# Shaping a minibinder for a cyclic nucleotide-binding protein

The target is a cyclic nucleotide-binding domain-containing protein from Parvularcula marina, possibly just one domain of it.

Target sequence: MQTSVSQPIENSVGVNSATDNDTRDVDFRLFRKVDSDEVDFPAGTEIMTPGETSRTMYIIKSGVVAVQVNGKTVDEFGEGKIFGEMGIVDPKPHTASVIAKTDVVAYAVSEQQFLQMISTAPTFALRVMRVLARRARAMNTRMSGNS

The starting binder, 70 residues long: NKSEKQKSKARSTLIDYFLKELERMQKEFYEKKKKNKGDKGKVKEIIEEFGKNLFKFIAKFMKLWRSISQ

Predicted structure:
């Protein structure tokens, strides 16, 4: 993600712009300050394995992850982005791998921690749920296709 | 196959409702905060109420989504 972003640093209201309401501009690190939940994943680590379940989401502090299905990269996420958030809503077996493409440092957020954050940081929780819903829609569309 | 198509349609409906309601809740929340700017006690109350409502709504979404997926 090597794009220049003109979005204001302060996002008090994320409304009224079709080009500016995309989650691409949201740096989730800005909403979470935790010292104790950092985890390191060396490059090549399979962070999420198909067929396993997890109720932990991650906020990428540094590095890049690749989402792979049948060995093909279908998405990549860098600093400030989240992954694993679907496991909070639906802890079913993963259908894709999430692999550390580089060395990755991430903040781990358990389901319990996420639910607690709704009360203390509702704007953060709202933005996570918007990302989750958009990704769930994309996934649901692929599953409802004839293949 | 029929069952999966029905589940996919139900999920799509739930997602659409959820996104629309989140937008409504967000708009109402920010409008209330803006209207009470400068009244720190009222703004704190608005944030707490929004958090409680959002928690209930997210919990309901998670329950319904899991029910469809079973």

The target's site is mostly helical, taking in Met86 to Pro91 and much of the stretch from Phe114 to Ser147. Two binder helices lie against it. All structures and effects on binding described here are computed, and none has been measured.

Each round starts from the best design so far, and its swaps are carried forward only if predicted binding improves. Swapped residues always belong to the binder.

## Contacts along both helices

Binder Leu19 rests against target Ala133. What does swapping Leu19 to Phe do?

Result: Predicted binding is reduced. The ring reaches target Ala133, Arg134 and Arg137, while binder Leu54 loses target Pro122. Its bulk may disturb how the helices sit.

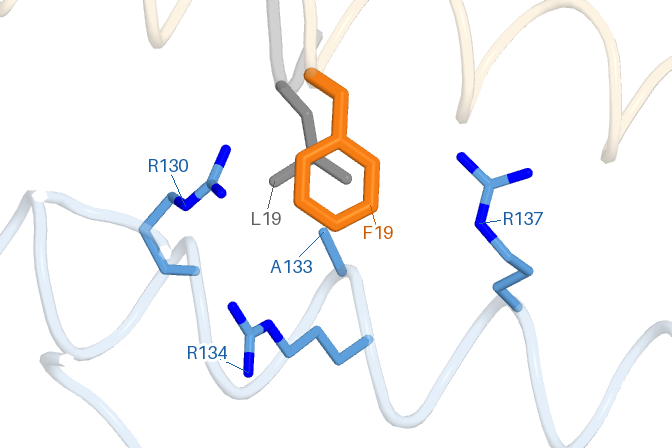
Leu19 to Phe, with the old side chain gray, the new one orange, and target Arg130, Ala133, Arg134 and Arg137 blue. The close-ups each come from a single predicted structure, whose polar contacts are dashed; the description keeps to bonds found in a majority of the models.

On the second helix, Met62 touches target Ile88 and Val89. How does Met62 to Val fare?

Result: The swap reduces predicted binding. The binder shifts, with valine meeting target Met86, Val89 and Asp90, and binder Leu54 and Ile58 leaving target Ile118. A branched side chain may fit less easily here than flexible methionine.

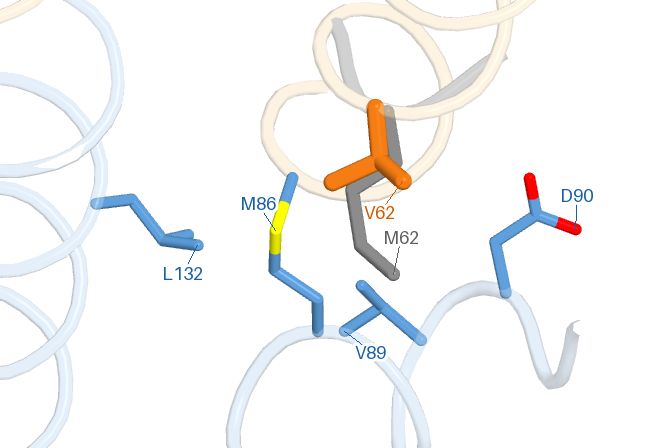
Met62 to Val, near target Met86, Val89 and Asp90.

Ser8 makes a backbone hydrogen bond to target Asn140. Arg66 lies near the target's like-charged Arg55, touches its Pro91, pairs with its Glu111 and hydrogen-bonds to its backbone at Ile88 and Val89. What follows from Ser8 to Asp with Arg66 to Met?

Result: Predicted binding is greatly reduced, and the binder cannot be placed reliably. Methionine cannot reproduce arginine's polar bonds, a plausible cause, though Asp8 may contribute.

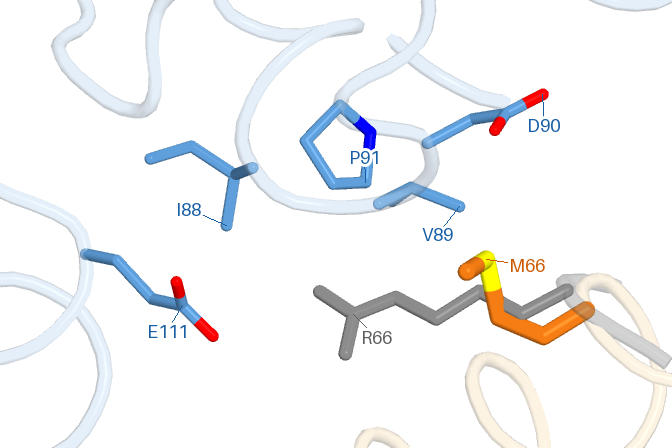
Arg66 to Met, near target Ile88, Val89, Pro91 and Glu111.

Trp65 lies against target Val89, Asp90 and Ala136 and hydrogen-bonds to Asp90. What if Trp65 to Met accompanies Met62 to Val, beside target Ile88 and Val89?

Result: The pair sharply reduces predicted binding, leaving no dependable bound arrangement. Val62 alone costs less, which suggests that the tryptophan matters.

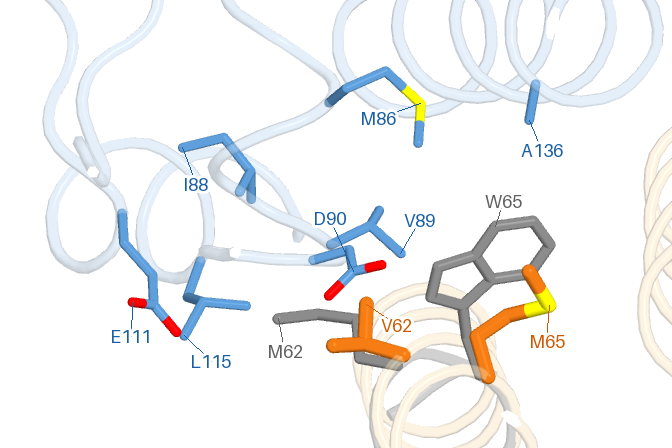
Met62 to Val and Trp65 to Met, near target Ile88, Val89, Asp90 and Ala136.

Leu22 contacts target Met129, and Phe50 covers target Pro122 and Leu126. What about Leu22 to His with Phe50 to Asn?

Result: Predicted binding is greatly reduced, with the binder's position uncertain. Both swaps put polar groups against a greasy surface, and either could be responsible.

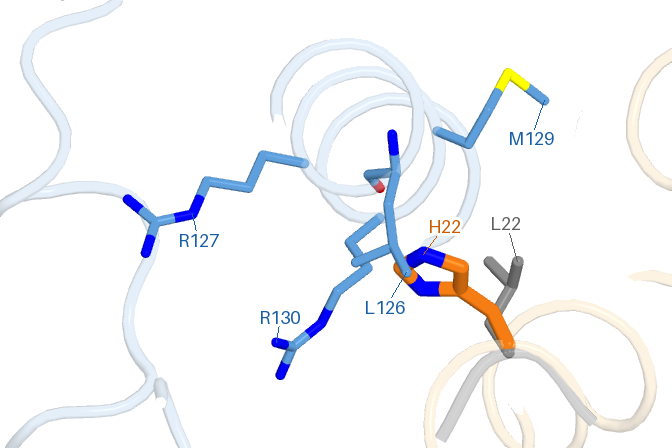
Leu22 to His, near target Leu126, Met129 and Arg130.

Ser12 grazes target Asn140. How does Ser12 to Lys do alongside Phe50 to Tyr, which alters the ring over target Pro122 and Leu126?

Result: Here too predicted binding is much reduced, and no trustworthy complex emerges. Lysine might be repelled by target Arg137, or tyrosine's hydroxyl might be hard to bury.

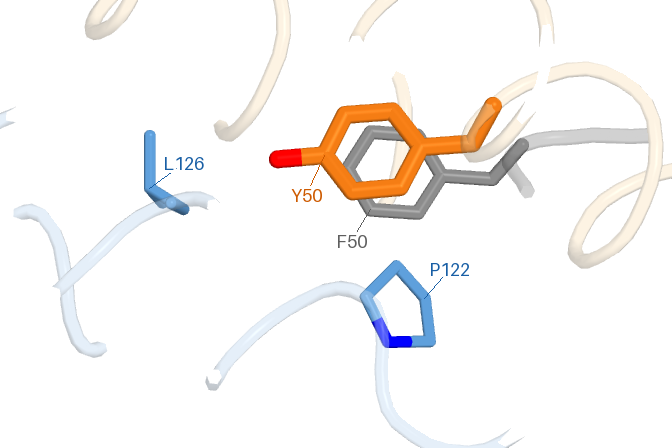
Phe50 to Tyr, near target Pro122 and Leu126.

Gln26 touches target Leu126 and hydrogen-bonds to Arg130. Phe55 meets target Leu115 and Ile118, and Phe61 meets target Val89 and Met129. What comes of Gln26 to Thr, Phe55 to Ile and Phe61 to His?

Result: Together they greatly reduce predicted binding. With three contacts altered and no reliable placement, the cause stays open.

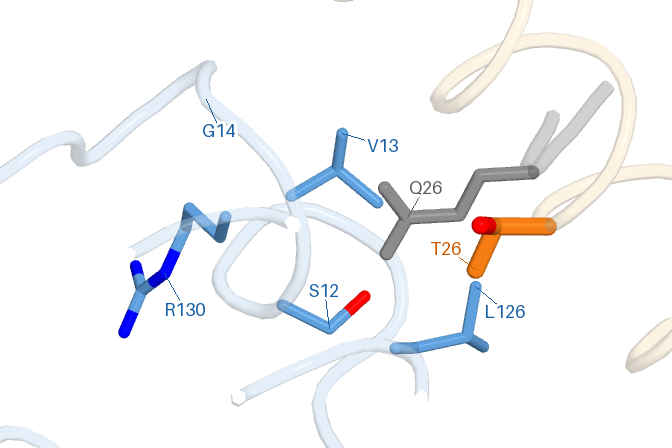
Gln26 to Thr, near target Leu126 and Arg130.

## The first helix and the target's arginines

Leu19 touches target Ala133, while binder Lys20 and Glu23 have no lasting target contact. What happens with Leu19 to Glu, Lys20 to Glu and Glu23 to Asp?

Result: Predicted binding is improved, making this the best design so far. Glu19 keeps the Ala133 contact and forms a salt bridge with target Arg137, while Asp23 forms one with target Arg130. A more acidic helix probably suits this positive surface, though no single swap can take the credit.

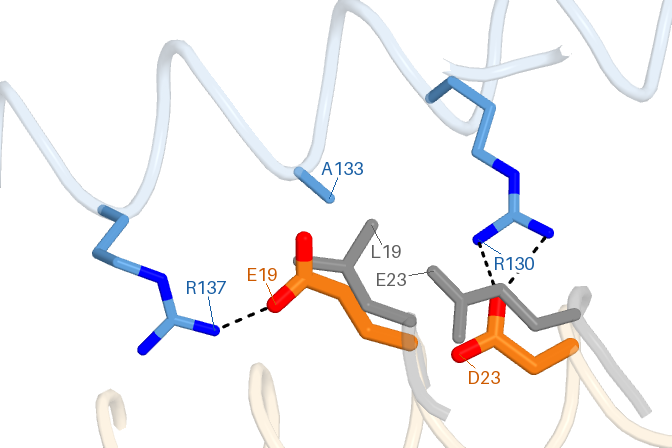
Leu19 to Glu and Glu23 to Asp, near target Arg130, Ala133 and Arg137.

Ser12 now brushes target Arg137 and Asn140. Does Ser12 to Gly matter?

Result: Predicted binding is essentially unchanged, so serine stays. Glycine skims the same residues, suggesting that the hydroxyl adds little.

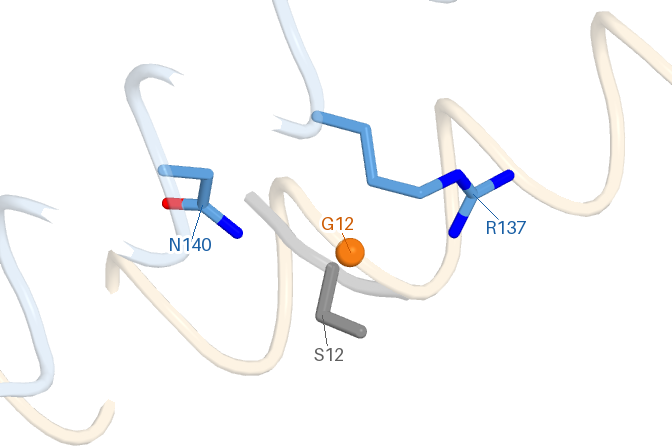
Ser12 to Gly, near target Arg137 and Asn140.

Gln26 still touches target Leu126 and hydrogen-bonds to Arg130, and Ser69 makes a backbone hydrogen bond to target Lys92. What do Gln26 to Glu and Ser69 to Asn bring?

Result: This round improves predicted binding, and both swaps are kept. Glu26 stays on Leu126 and forms a salt bridge with Arg130. Asn69 only brushes target Asp90, Lys92 and Met143, and binder Phe61 loses target Leu132. The new charge pair is a plausible explanation, but it is not tested alone.

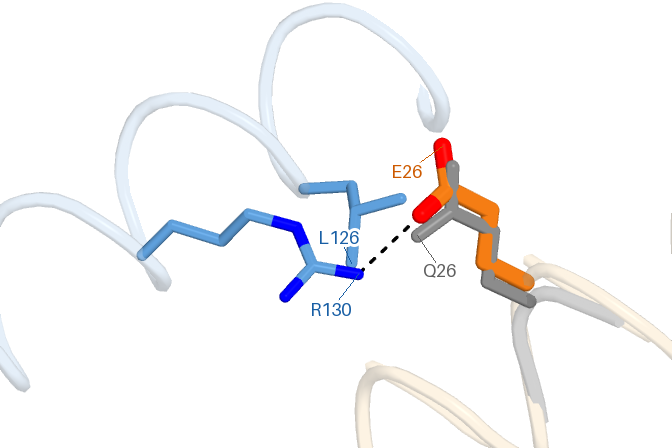
Gln26 to Glu, near target Leu126 and Arg130.

## The second helix beside target Met129

Ile58 leans on target Met129. What is the effect of Ile58 to Phe?

Result: Predicted binding is improved, and Phe58 joins the best design so far. Its ring contacts target Ile88, Val89, Phe114, Leu115, Ile118, Met129 and Leu132, apparently filling a hydrophobic pocket that isoleucine leaves partly empty.

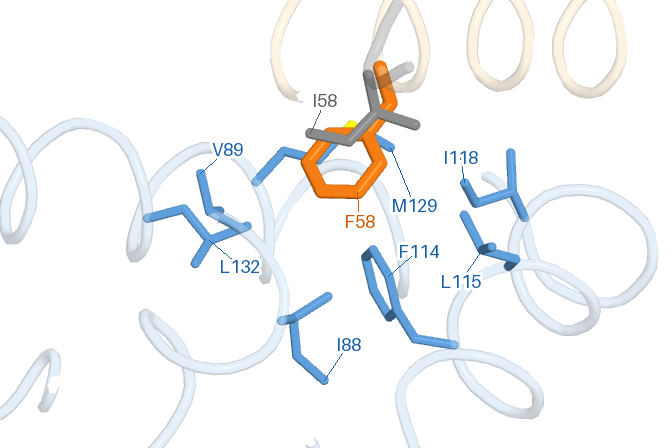
Ile58 to Phe, among target Ile88, Val89, Phe114, Leu115, Ile118, Met129 and Leu132.

With Phe58 lying in that pocket, how does Phe58 to Met compare?

Result: Methionine reduces predicted binding. The binder shifts, and Met58 touches target Glu85, Val89, Met129 and Leu132 but misses the rest of the pocket. A broad, rigid ring likely fills the space better.

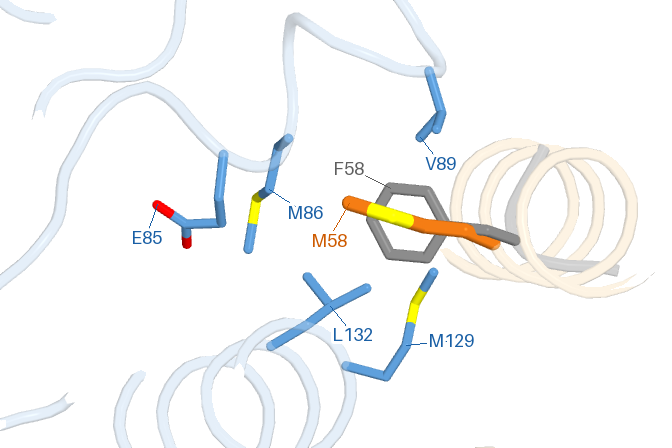
Phe58 to Met, near target Glu85, Val89, Met129 and Leu132.

## The rim and middle of the interface

Glu4 grazes target Met143 and Ser144, Glu19 meets target Ala133 and Arg137, and Phe55 covers target Leu115 and Ile118. What about Glu4 to Leu, Glu19 to Ile and Phe55 to Val?

Result: Predicted binding is about the same, and the swaps are set aside. Leu4 has no stable contact, Ile19 keeps only Ala133, Val55 keeps only Ile118, and binder Phe58 loses target Leu115. The salt bridge at position 19 seems dispensable, unless the swaps offset one another.

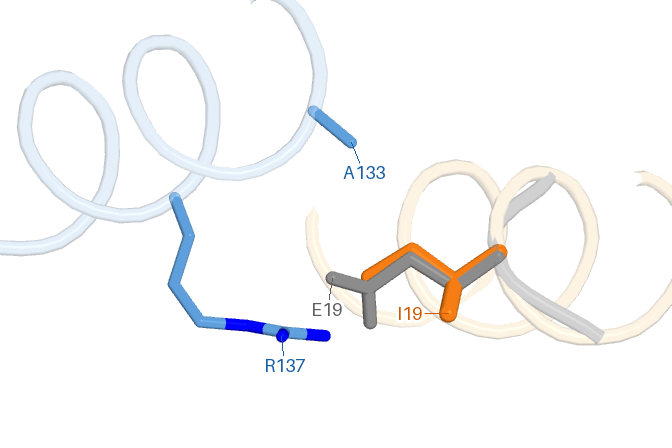
Glu19 to Ile, near target Ala133 and Arg137.

Ile15 sits against target Ala136 and Arg137, while Asn69 skims target Asp90, Lys92 and Met143. Where do Ile15 to Gln and Asn69 to Ser lead?

Result: Predicted binding is greatly reduced, with no convincing placement. Earlier designs tolerate Ser69, so suspicion falls on the loss of nonpolar packing at position 15.

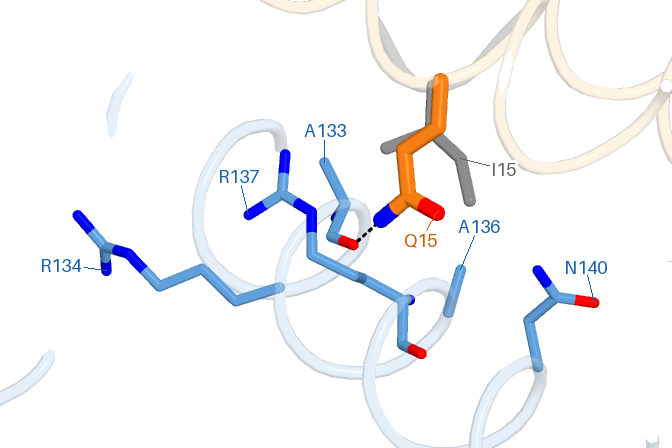
Ile15 to Gln, near target Ala133, Ala136 and Arg137.

Met62 now rests on target Val89. What does Met62 to Ile do?

Result: It sharply reduces predicted binding. Ile62 touches target Met86 and Val89, but contacts rearrange elsewhere, and binder Phe58 loses target Ile88 and Phe114. As with valine, branching close to the backbone may upset neighboring packing.

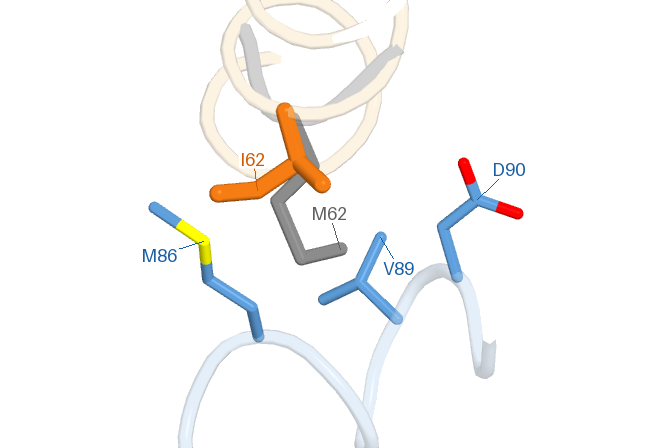
Met62 to Ile, near target Met86, Val89 and Asp90.

Ser12 brushes target Arg137 and Asn140, and Leu22 contacts target Met129 and Arg130. How do Ser12 to Tyr and Leu22 to Phe fare?

Result: Predicted binding is roughly unchanged, and neither is kept. Tyr12 lies against Arg137 and Asn140 and hydrogen-bonds to target Thr141, while Phe22 adds target Leu126. However, binder Phe18 loses target Met129 and Ala133, and binder Phe50 loses Leu126, so gains and losses may cancel.

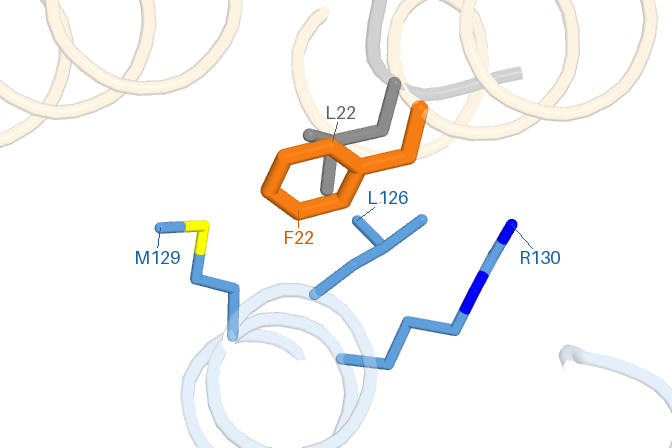
Leu22 to Phe, near target Leu126, Met129 and Arg130.

Leu54 nestles among target Ile118, Pro122, Leu126 and Met129. What follows from Leu54 to Pro?

Result: Predicted binding is reduced. Proline makes only glancing contact with target Ile118, Ala125 and Met129. It probably sacrifices packing and strains the helix, since it cannot donate a backbone hydrogen bond.

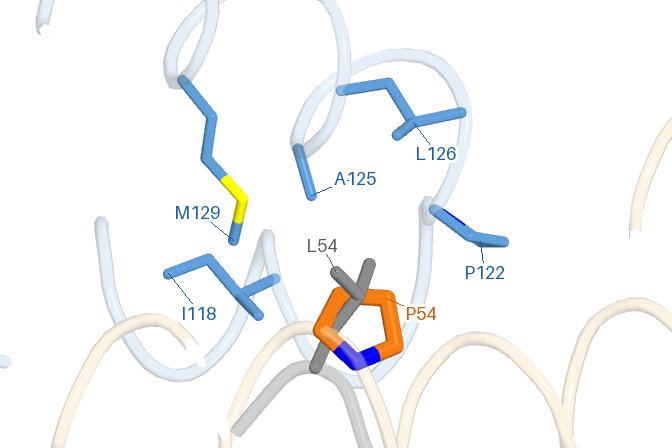
Leu54 to Pro, near target Ile118, Pro122, Ala125, Leu126 and Met129.

Tyr30 just reaches target Thr123, and binder Phe57 has no persistent target contact. What about Tyr30 to Glu with Phe57 to Ser?

Result: The pair improves predicted binding and is kept. Neither new residue steadily touches the target, and binder Phe58 loses target Ile118, so the contacts do not explain the gain.

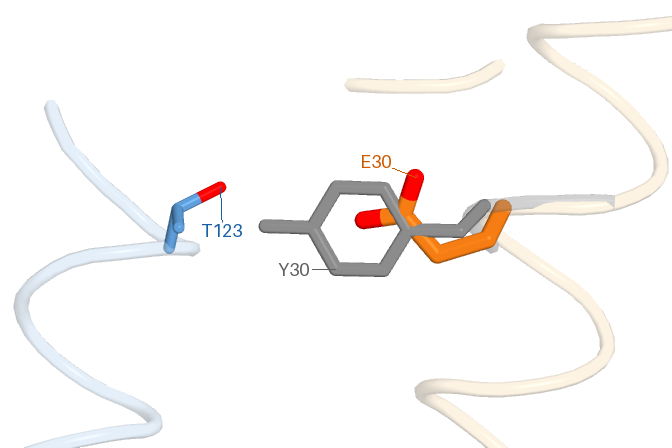
Tyr30 to Glu, near target Thr123.

## The whole interface

The best design overall carries Glu19, Glu20, Asp23, Glu26, Glu30, Ser57, Phe58 and Asn69. Its predicted binding is greatly improved over the start, and its interface is modelled with confidence.

Final sequence: NKSEKQKSKARSTLIDYFEEELDRMEKEFEEKKKKNKGDKGKVKEIIEEFGKNLFKSFAKFMKLWRSINQ

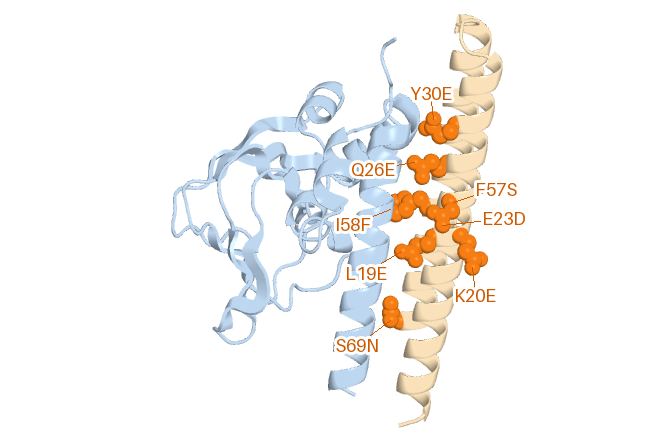
The final complex, with the target pale blue, the binder pale orange and side chains that differ from the start as orange spheres.

The predictions favor a hydrophobic center, with binder Phe58 in the pocket around target Val89, Phe114 and Leu132, flanked by leucine at 54 and unbranched methionine at 62. They also favor acidic side chains facing the target's arginines: binder Asp23 and Glu26 toward Arg130, and Asp16 and the seemingly replaceable Glu19 toward Arg137.

Combined swaps suggest, less directly, keeping nonpolar residues at binder positions 15, 22 and 50, along with Trp65 and Arg66 beside target Val89 and Asp90. The predictions disfavor phenylalanine at 19, proline at 54, methionine in place of the ring at 58, and valine or isoleucine at 62.